An antibody approaching this site on the DUF3224 domain-containing protein from Pseudonocardiaceae faced a mixed surface: strands bearing hydrophobic and polar side chains, bordered by loops rich in acidic and small residues. The chemical problem was to cover the nonpolar parts without stripping water from charged groups and backbone atoms that would then have no partner.

Target sequence: MSTNTYTMTSWDEHVVAGTDTGPRYAHAHATFTYQGVIEGTASVDYLLYYDEATGHGGQRAPGYGRIEGSVAGRSGTFVIRHDVAYSDDGISDRFTVVPGSGTGELTGLSGSGTAASASETVPYTFDYHLPERRAESANTRTRTADTP

Starting antibody Fv: VH: EVQLQESGPSLVKPSQTLSLTCSVTGDSVKNNFQSWIRKFPGNKLEYMGYILSESYIFYHPSLKSRISITRDTSKNQHYLQLSSVTTEDTATYYCANLDLDYWGEGTLVTVSA VL: DIVLTQSPATLSVTPGDSVSLSCRASQSVDILLHWYQQKSHESPRLLIKYISERESGIPSRFSGSGSGTDFTLSINSVETEDFGMYFCQQSLRSSLTFGGGTKLEIK

Co-folded model of the target and the binder:
Amino acid sequence: MSTNTYTMTSWDEHVVAGTDTGPRYAHAHATFTYQGVIEGTASVDYLLYYDEATGHGGQRAPGYGRIEGSVAGRSGTFVIRHDVAYSDDGISDRFTVVPGSGTGELTGLSGSGTAASASETVPYTFDYHLPERRAESANTRTRTADTP
Amino acid sequence: EVQLQESGPSLVKPSQTLSLTCSVTGDSVKNNFQSWIRKFPGNKLEYMGYILSESYIFYHPSLKSRISITRDTSKNQHYLQLSSVTTEDTATYYCANLDLDYWGEGTLVTVSA
Amino acid sequence: DIVLTQSPATLSVTPGDSVSLSCRASQSVDILLHWYQQKSHESPRLLIKYISERESGIPSRFSGSGSGTDFTLSINSVETEDFGMYFCQQSLRSSLTFGGGTKLEIK
């Protein structure tokens, strides 16, 4: 009985343009661990816009993250495009698998999801499609199993 | 495993600033996201705020004018300051991680003339 | 703020009784509802996360249920070490809130 979650493990942010107290762009490099249907680790890079010295005043930030691990037990890597709002009300994330980004057993992976929480651990939804792989089509059948 | 311990004065006079330190052991505070919670007499718990980074700090709106949460990653310490205290700020103060599954032991702070 | 209302305020029971503690949210908190225990002179201890998921090391006599705005913590066959305060908590908003608590005490 486990919930689909990702947990932020680091957040490293610096101003790219502007001042610390005024309008500015910032780059954040964040790392996450994933549990549930997605298992593994990710690094994500966001570009954030602040219109005042108000933390993340609700502006949505684009990000790209690379996940290394598995989806439903199938191993590989893939890239997620994030559309995230960080505000005094917490985190709201809409994300999509970048088409063609899957490797290994994740070749052809597509999908999207959402997440919202005010904690370092964030539950997520993930609706995905994986093409049938050759190993699953050719699973355990042998000639001896069919001919006693 | 992370361990958290609050420290600071147990008695503060009205109108002064309450200052507490949360000492973190077991991991670097750069990767630890910390929050502060207090428990009033009568068992009411109040979430005060958190810090993710020097650029990303949340303060509960009712405290925003008088609260400061900071950290020093070189010392593995997080700090709470609450200015202009009154007797209504008497509480046990806890630090915890952002998920609230690791808590310090708590420190009772009494605000009294 | 999202208000969490717990009832009853106090439950007086004998060890071996089974009990249910109620938490009602002023608006939906999705699955972001958690339960804590706090015994005298201790820090709060996470029991149940995400409505029904027991934290590691929590006895199976504790269970959580509910959805949306109405949530229940159940203790099947109360043991003497279970007496203390119980709080629900929501993590949907950064202004996290706790319920007012239910005191579980010996009859």

All structures and binding outcomes here were computed, and none was measured. Antibody residues are marked HC (heavy chain) or LC (light chain) and numbered sequentially along each chain, while unmarked residues belong to the target.

At the start, HC F33, HC L98 and HC D99 gathered around target E120, and the light chain reached target T3, P123 and D89. Each round was compared with the baseline, the best design up to that point.

## Round 1: HC S53N + HC Y56P + HC L98I

HC S53 lightly brushed target W11 and E13, HC Y56 rested on H56 and Y86, and HC L98 lay against S119 and E120, bonding to the latter through its backbone. Predicted binding was sharply reduced. No reliable pose emerged. Proline may have distorted CDR-H2 while removing an aromatic contact, but the three changes could not be judged separately.

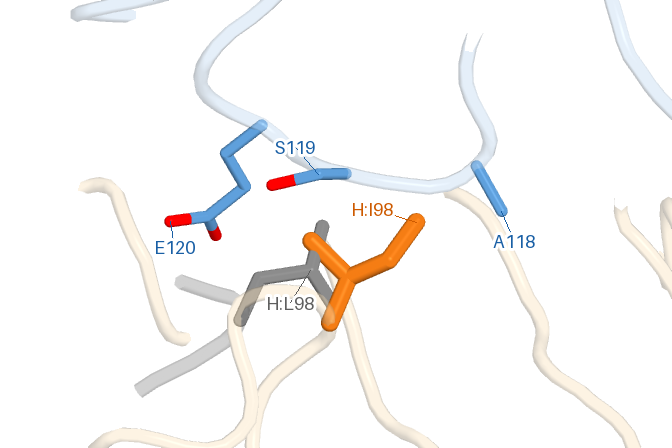
HC L98I beside target A118, S119 and E120, with the old side chain in gray, the new one in orange and target residues in blue. The close-ups each come from a single predicted structure, whose polar contacts are dashed; the text goes by what most predictions agree on, which may be fewer bonds.

## Round 2: LC L92I

In CDR-L3, LC L92 made only glancing contact with target D89, S117 and A118. The change left predicted binding essentially unchanged, and leucine stayed. Isoleucine still grazed D89 and A118, suggesting that this peripheral position could accept another branched side chain of the same size.

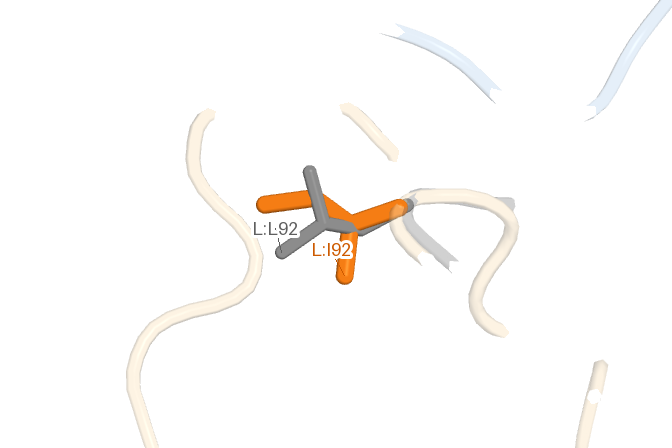
LC L92I, with no target residue near enough to be drawn.

## Round 3: HC Y50D + HC N97H + HC L98R

HC Y50 just reached target A118, HC N97 just reached E120, and HC L98 sat on S119 and E120. A large reduction in predicted binding followed, and the complex could not be placed with confidence. Arginine near a glutamate might seem attractive, but two new charges and a ring may have been more than the space around this loop could accommodate.

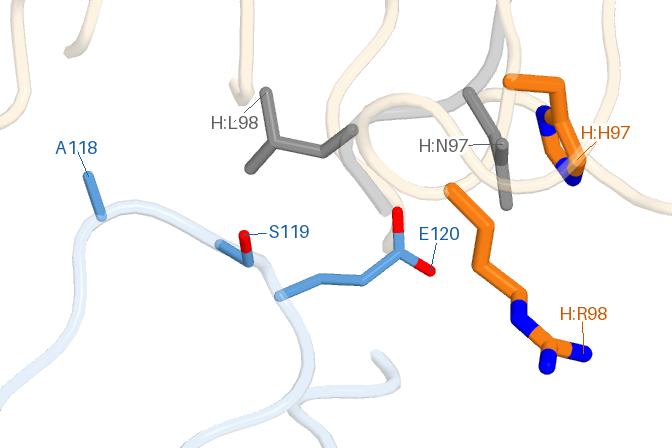
HC L98R + HC N97H, overlaid on the baseline pose near target A118, S119 and E120.

## Round 4: LC S91H

LC S91, in CDR-L3, shared a backbone-to-backbone hydrogen bond with target A118. Predicted binding improved, and the variant became the baseline. Histidine kept that bond, added one from its backbone to S117, and settled against A118 and S119. The ring probably filled space beside these small residues without disturbing the backbone pairing.

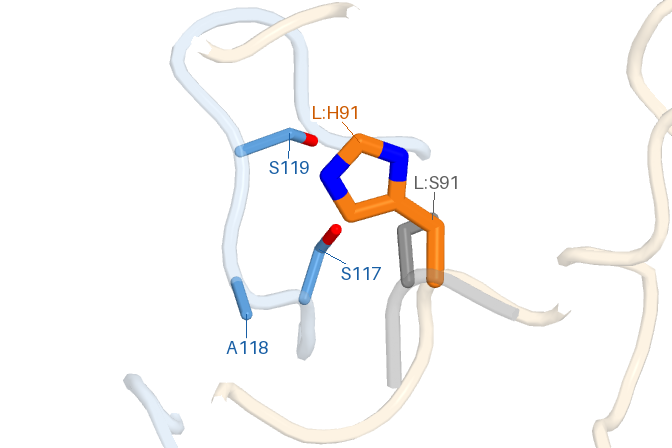
LC S91H beside target S117, A118 and S119.

## Round 5: HC F33N + HC Y56F + LC R93Y

HC F33, in CDR-H1, contacted target M8, S10, W11 and E120. HC Y56 lay on H56 and Y86, and LC R93 on D89. Together the changes greatly reduced predicted binding and left no dependable pose. Losing the broad nonpolar face of HC F33 was a plausible cause, though that change was never tested alone.

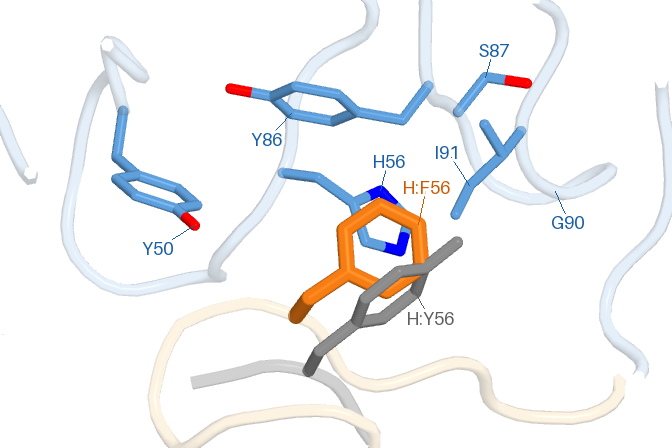
HC Y56F among target Y50, H56, Y86 and I91.

## Round 6: HC N97Y

HC N97, in CDR-H3, had only marginal contact with target E120. With tyrosine there, predicted binding was severely reduced. The pose was uncertain, but a bulky ring may have crowded E120 or reshaped the antibody loop. The histidine tried here in round 3 was consistent with that reading.

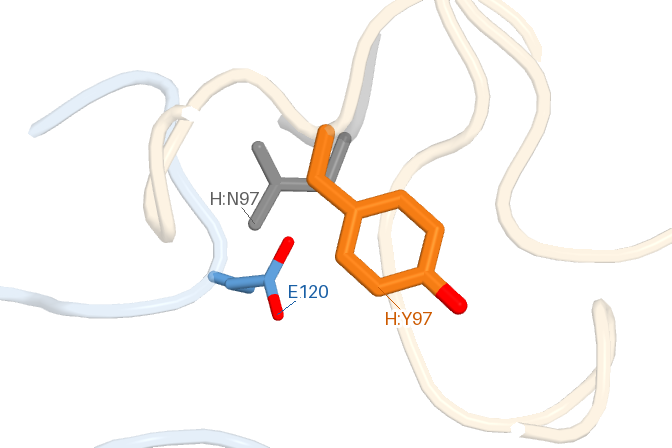
HC N97Y, overlaid on the baseline pose beside target E120.

## Round 7: LC S95V

LC S95, in CDR-L3, had no persistent contact with the target. Predicted binding was strongly reduced. Valine made no lasting contact either, and a hydrogen bond even appeared elsewhere, between HC S53 and target E13. The contacts did not explain the loss, although an effect on loop shape was possible.

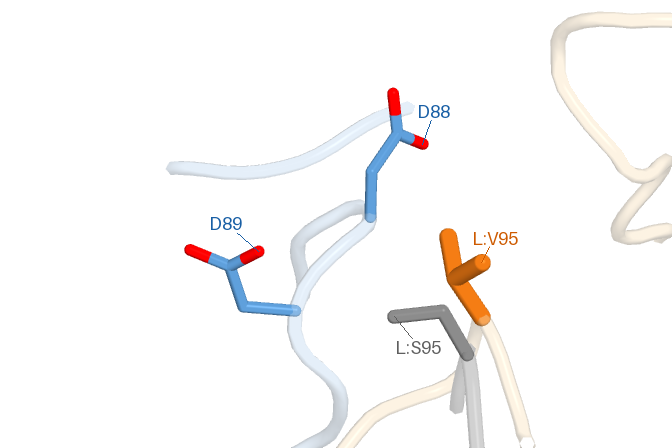
LC S95V near target D88 and D89.

## Round 8: HC S55Y

From CDR-H2, HC S55 skimmed target E13, R24, Y50 and G55. Predicted binding stayed about the same, so the baseline kept serine. Tyrosine reached across V15, D20, R24 and Y50 and hydrogen-bonded to D20. The cost of taking water away from charged residues may have cancelled the benefit of this added contact.

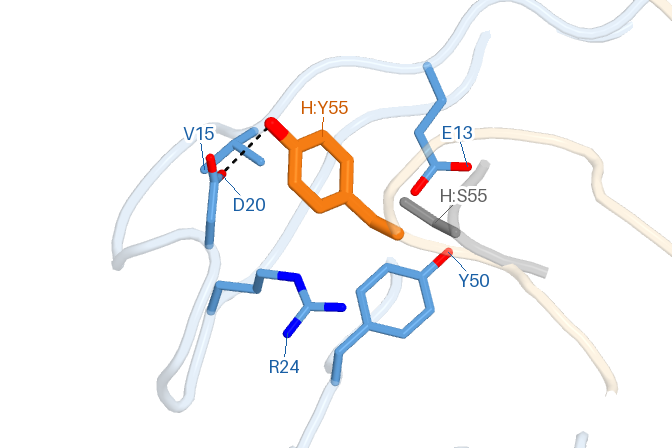
HC S55Y with target E13, V15, D20, R24 and Y50.

## Round 9: LC E53Y

LC E53, in CDR-L2, hydrogen-bonded to both the backbone and the side chain of target T3. The swap reduced predicted binding by a wide margin, and no trustworthy pose remained. A carboxylate can accept hydrogen bonds through both oxygens, an arrangement that tyrosine probably could not reproduce at the target's N-terminus.

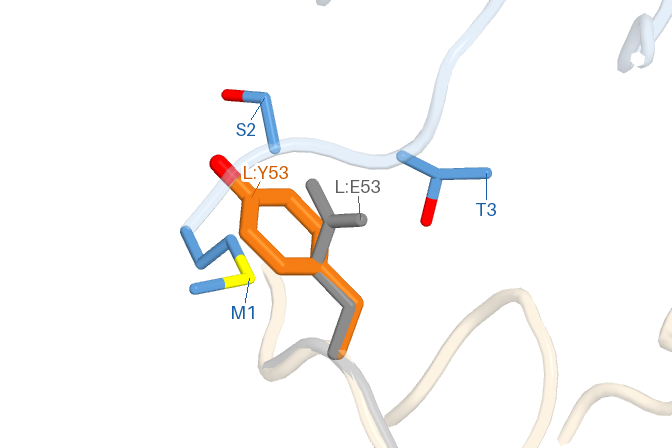
LC E53Y, overlaid on the baseline pose near target M1, S2 and T3.

## Round 10: LC L32F

In CDR-L1, LC L32 sat against target S117 and P123. Predicted binding was much reduced, with no clear placement of the antibody. Phenylalanine preserved the hydrophobic character, so its larger, rigid ring was the likelier problem.

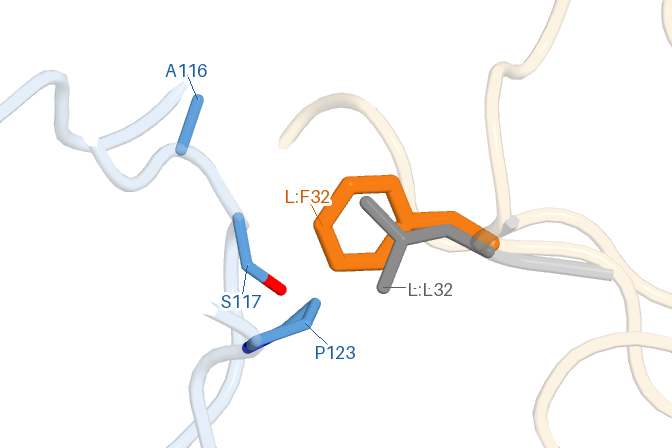
LC L32F, overlaid on the baseline pose beside target A116, S117 and P123.

## Round 11: LC L92M

LC L92 now lay at the fringe of target D89, A116, S117 and A118. Methionine brought a steep reduction in predicted binding, and the pose was too uncertain to show why. Since isoleucine had been tolerated in round 2, on an earlier baseline, the position may have preferred a compact, branched shape to a long, flexible one.

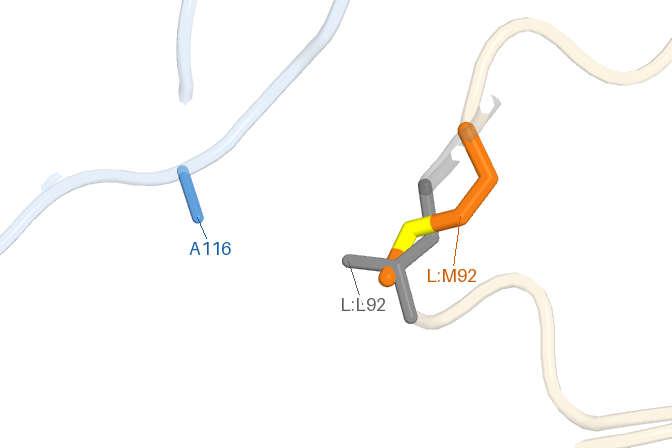
LC L92M near target A116.

## Round 12: HC F58M

HC F58, in CDR-H2, leaned on target D88. Predicted binding was heavily reduced, and no convincing complex formed in the model. The flat ring may have supported the target loop or neighbouring antibody residues in a way that flexible methionine could not.

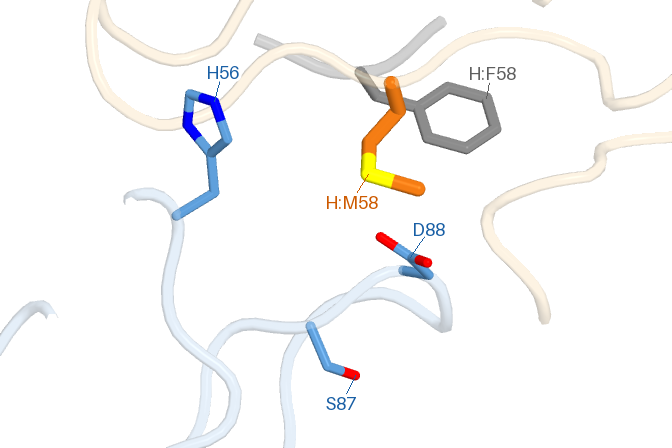
HC F58M beside target H56, S87 and D88.

## Round 13: LC S94N

LC S94, in CDR-L3, paired backbone to backbone with target D89 and hydrogen-bonded to the backbone of G90. The result was improved predicted binding, and the change joined LC S91H in the baseline.

Asparagine retained the D89 bond, bonded to the backbone of D88 instead of G90, and nestled against D89 and G90. Its longer, neutral amide seemed well suited to the backbone of this acidic loop. Elsewhere, HC Y50 gained contact with A118 and HC Y56 with S87 and I91, while HC F58 and LC H91 lost packing, so a wider adjustment may have contributed.

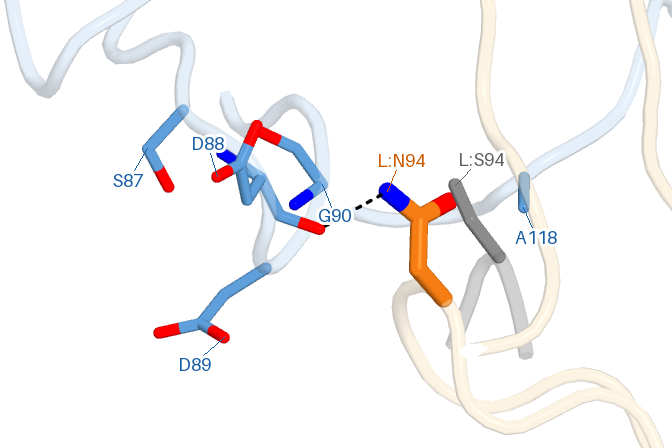
LC S94N with target S87, D88, D89 and G90.

## Round 14: HC N32H + HC Y56F + LC L32N

HC N32, in CDR-H1, had no stable target partner. HC Y56 touched target H56, S87 and I91 and hydrogen-bonded to the backbones of S87 and G90, while LC L32 rested on P123. This combination improved predicted binding, and all three changes were carried forward.

HC H32 contacted T9 and E120 and hydrogen-bonded to the latter. HC F56, lacking the hydroxyl, lay among L48, Y50, Y86 and I91, a largely hydrophobic patch, and LC N32 hydrogen-bonded to S117. Nearby, HC N31 engaged S10 and the W11 backbone, although HC F33 lost its contact with W11 and HC N97 a bond to E120. Each new side chain plausibly suited its surroundings, but none could be credited alone. HC Y56F had also been part of the large loss in round 5.

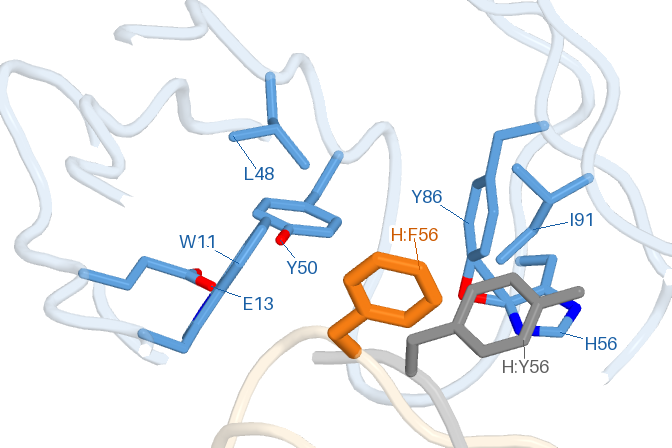
HC Y56F among target L48, Y50, H56, Y86 and I91.

## Round 15: HC L52F + LC N32D + LC L96R

HC L52 lay against target W11, LC N32 bonded to S117, and LC L96 scarcely reached A118. Predicted binding was greatly reduced.

HC F52 covered M8 and W11, LC D32 kept the S117 bond, and LC R96 pressed against A118 and bonded to its backbone. CDR-H3 gained some packing, but HC N31, HC H32 and HC S53 lost contacts with S10, T9 and E13, respectively. Those losses, or the partial burial of two new charges, may have outweighed the gains.

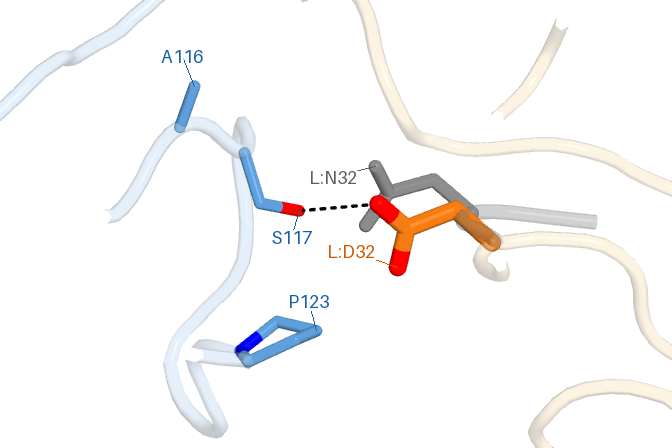
LC N32D beside target A116, S117 and P123.

## Round 16: HC L52F + HC F56N + LC N32A

HC L52 touched target W11, HC F56 occupied the patch of L48, Y50, Y86 and I91, and LC N32 bonded to S117. Predicted binding was reduced, though less than in round 15, and the baseline stood.

HC F52 again reached M8 and W11, but neither HC N56 nor LC A32 held on to the target. HC H32 and HC F33 also lost packing. Vacating the hydrophobic patch and giving up the S117 bond were likely costs. Both variants containing HC L52F lost CDR-H1 contacts, so that ring may also have displaced its neighbours.

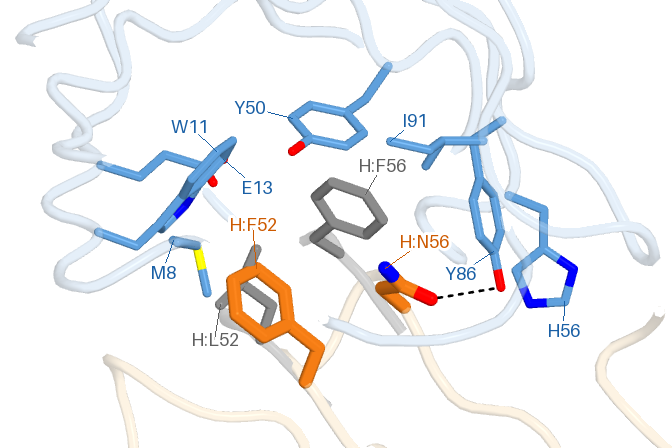
HC F56N + HC L52F with target M8, W11, Y50, Y86 and I91.

## The resulting design

The best design came from round 14 and carried HC N32H + HC Y56F + LC L32N + LC S91H + LC S94N. Its predicted binding was greatly improved over the start, and its interface was modelled with confidence.

Final sequence: VH: EVQLQESGPSLVKPSQTLSLTCSVTGDSVKNHFQSWIRKFPGNKLEYMGYILSESFIFYHPSLKSRISITRDTSKNQHYLQLSSVTTEDTATYYCANLDLDYWGEGTLVTVSA VL: DIVLTQSPATLSVTPGDSVSLSCRASQSVDINLHWYQQKSHESPRLLIKYISERESGIPSRFSGSGSGTDFTLSINSVETEDFGMYFCQQHLRNSLTFGGGTKLEIK

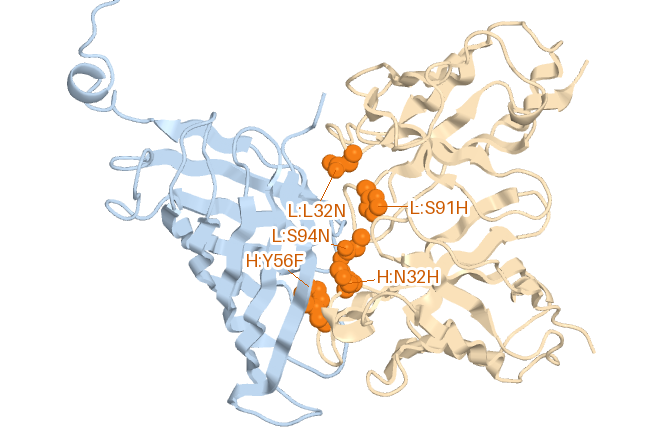
The whole final complex, with the target in pale blue, the antibody in pale orange and the changed side chains as orange spheres.

The predictions favored hydrogen-bonding side chains of moderate size against the target's polar loops: LC H91 at S117 to S119, and LC N94 at S87 to G90. Both were supported by single changes. As a group, the predictions also favored HC H32 at E120, LC N32 at S117, and a nonpolar aromatic ring, HC F56, on L48, Y50, Y86 and I91.

They favored keeping the carboxylate of LC E53 at T3, the ring of HC F58 at D88, a small side chain at HC 97, a branched one at LC 92 and serine at LC 95. The modelled interface also rested on the rings of HC F33 at M8 and E120 and LC Y50 at T3, T5 and P123, on aliphatic HC L98 at A118 and S119, and on hydrogen bonds from HC D99 to the E120 backbone and T121, though none of these was tested alone.

The things to avoid, by these predictions, were bulky rings at HC 97 or LC 32, methionine at LC 92 or HC 58, and combinations that removed the ring at HC 33 or HC 56 or placed new charges against the stretch from S117 to E120.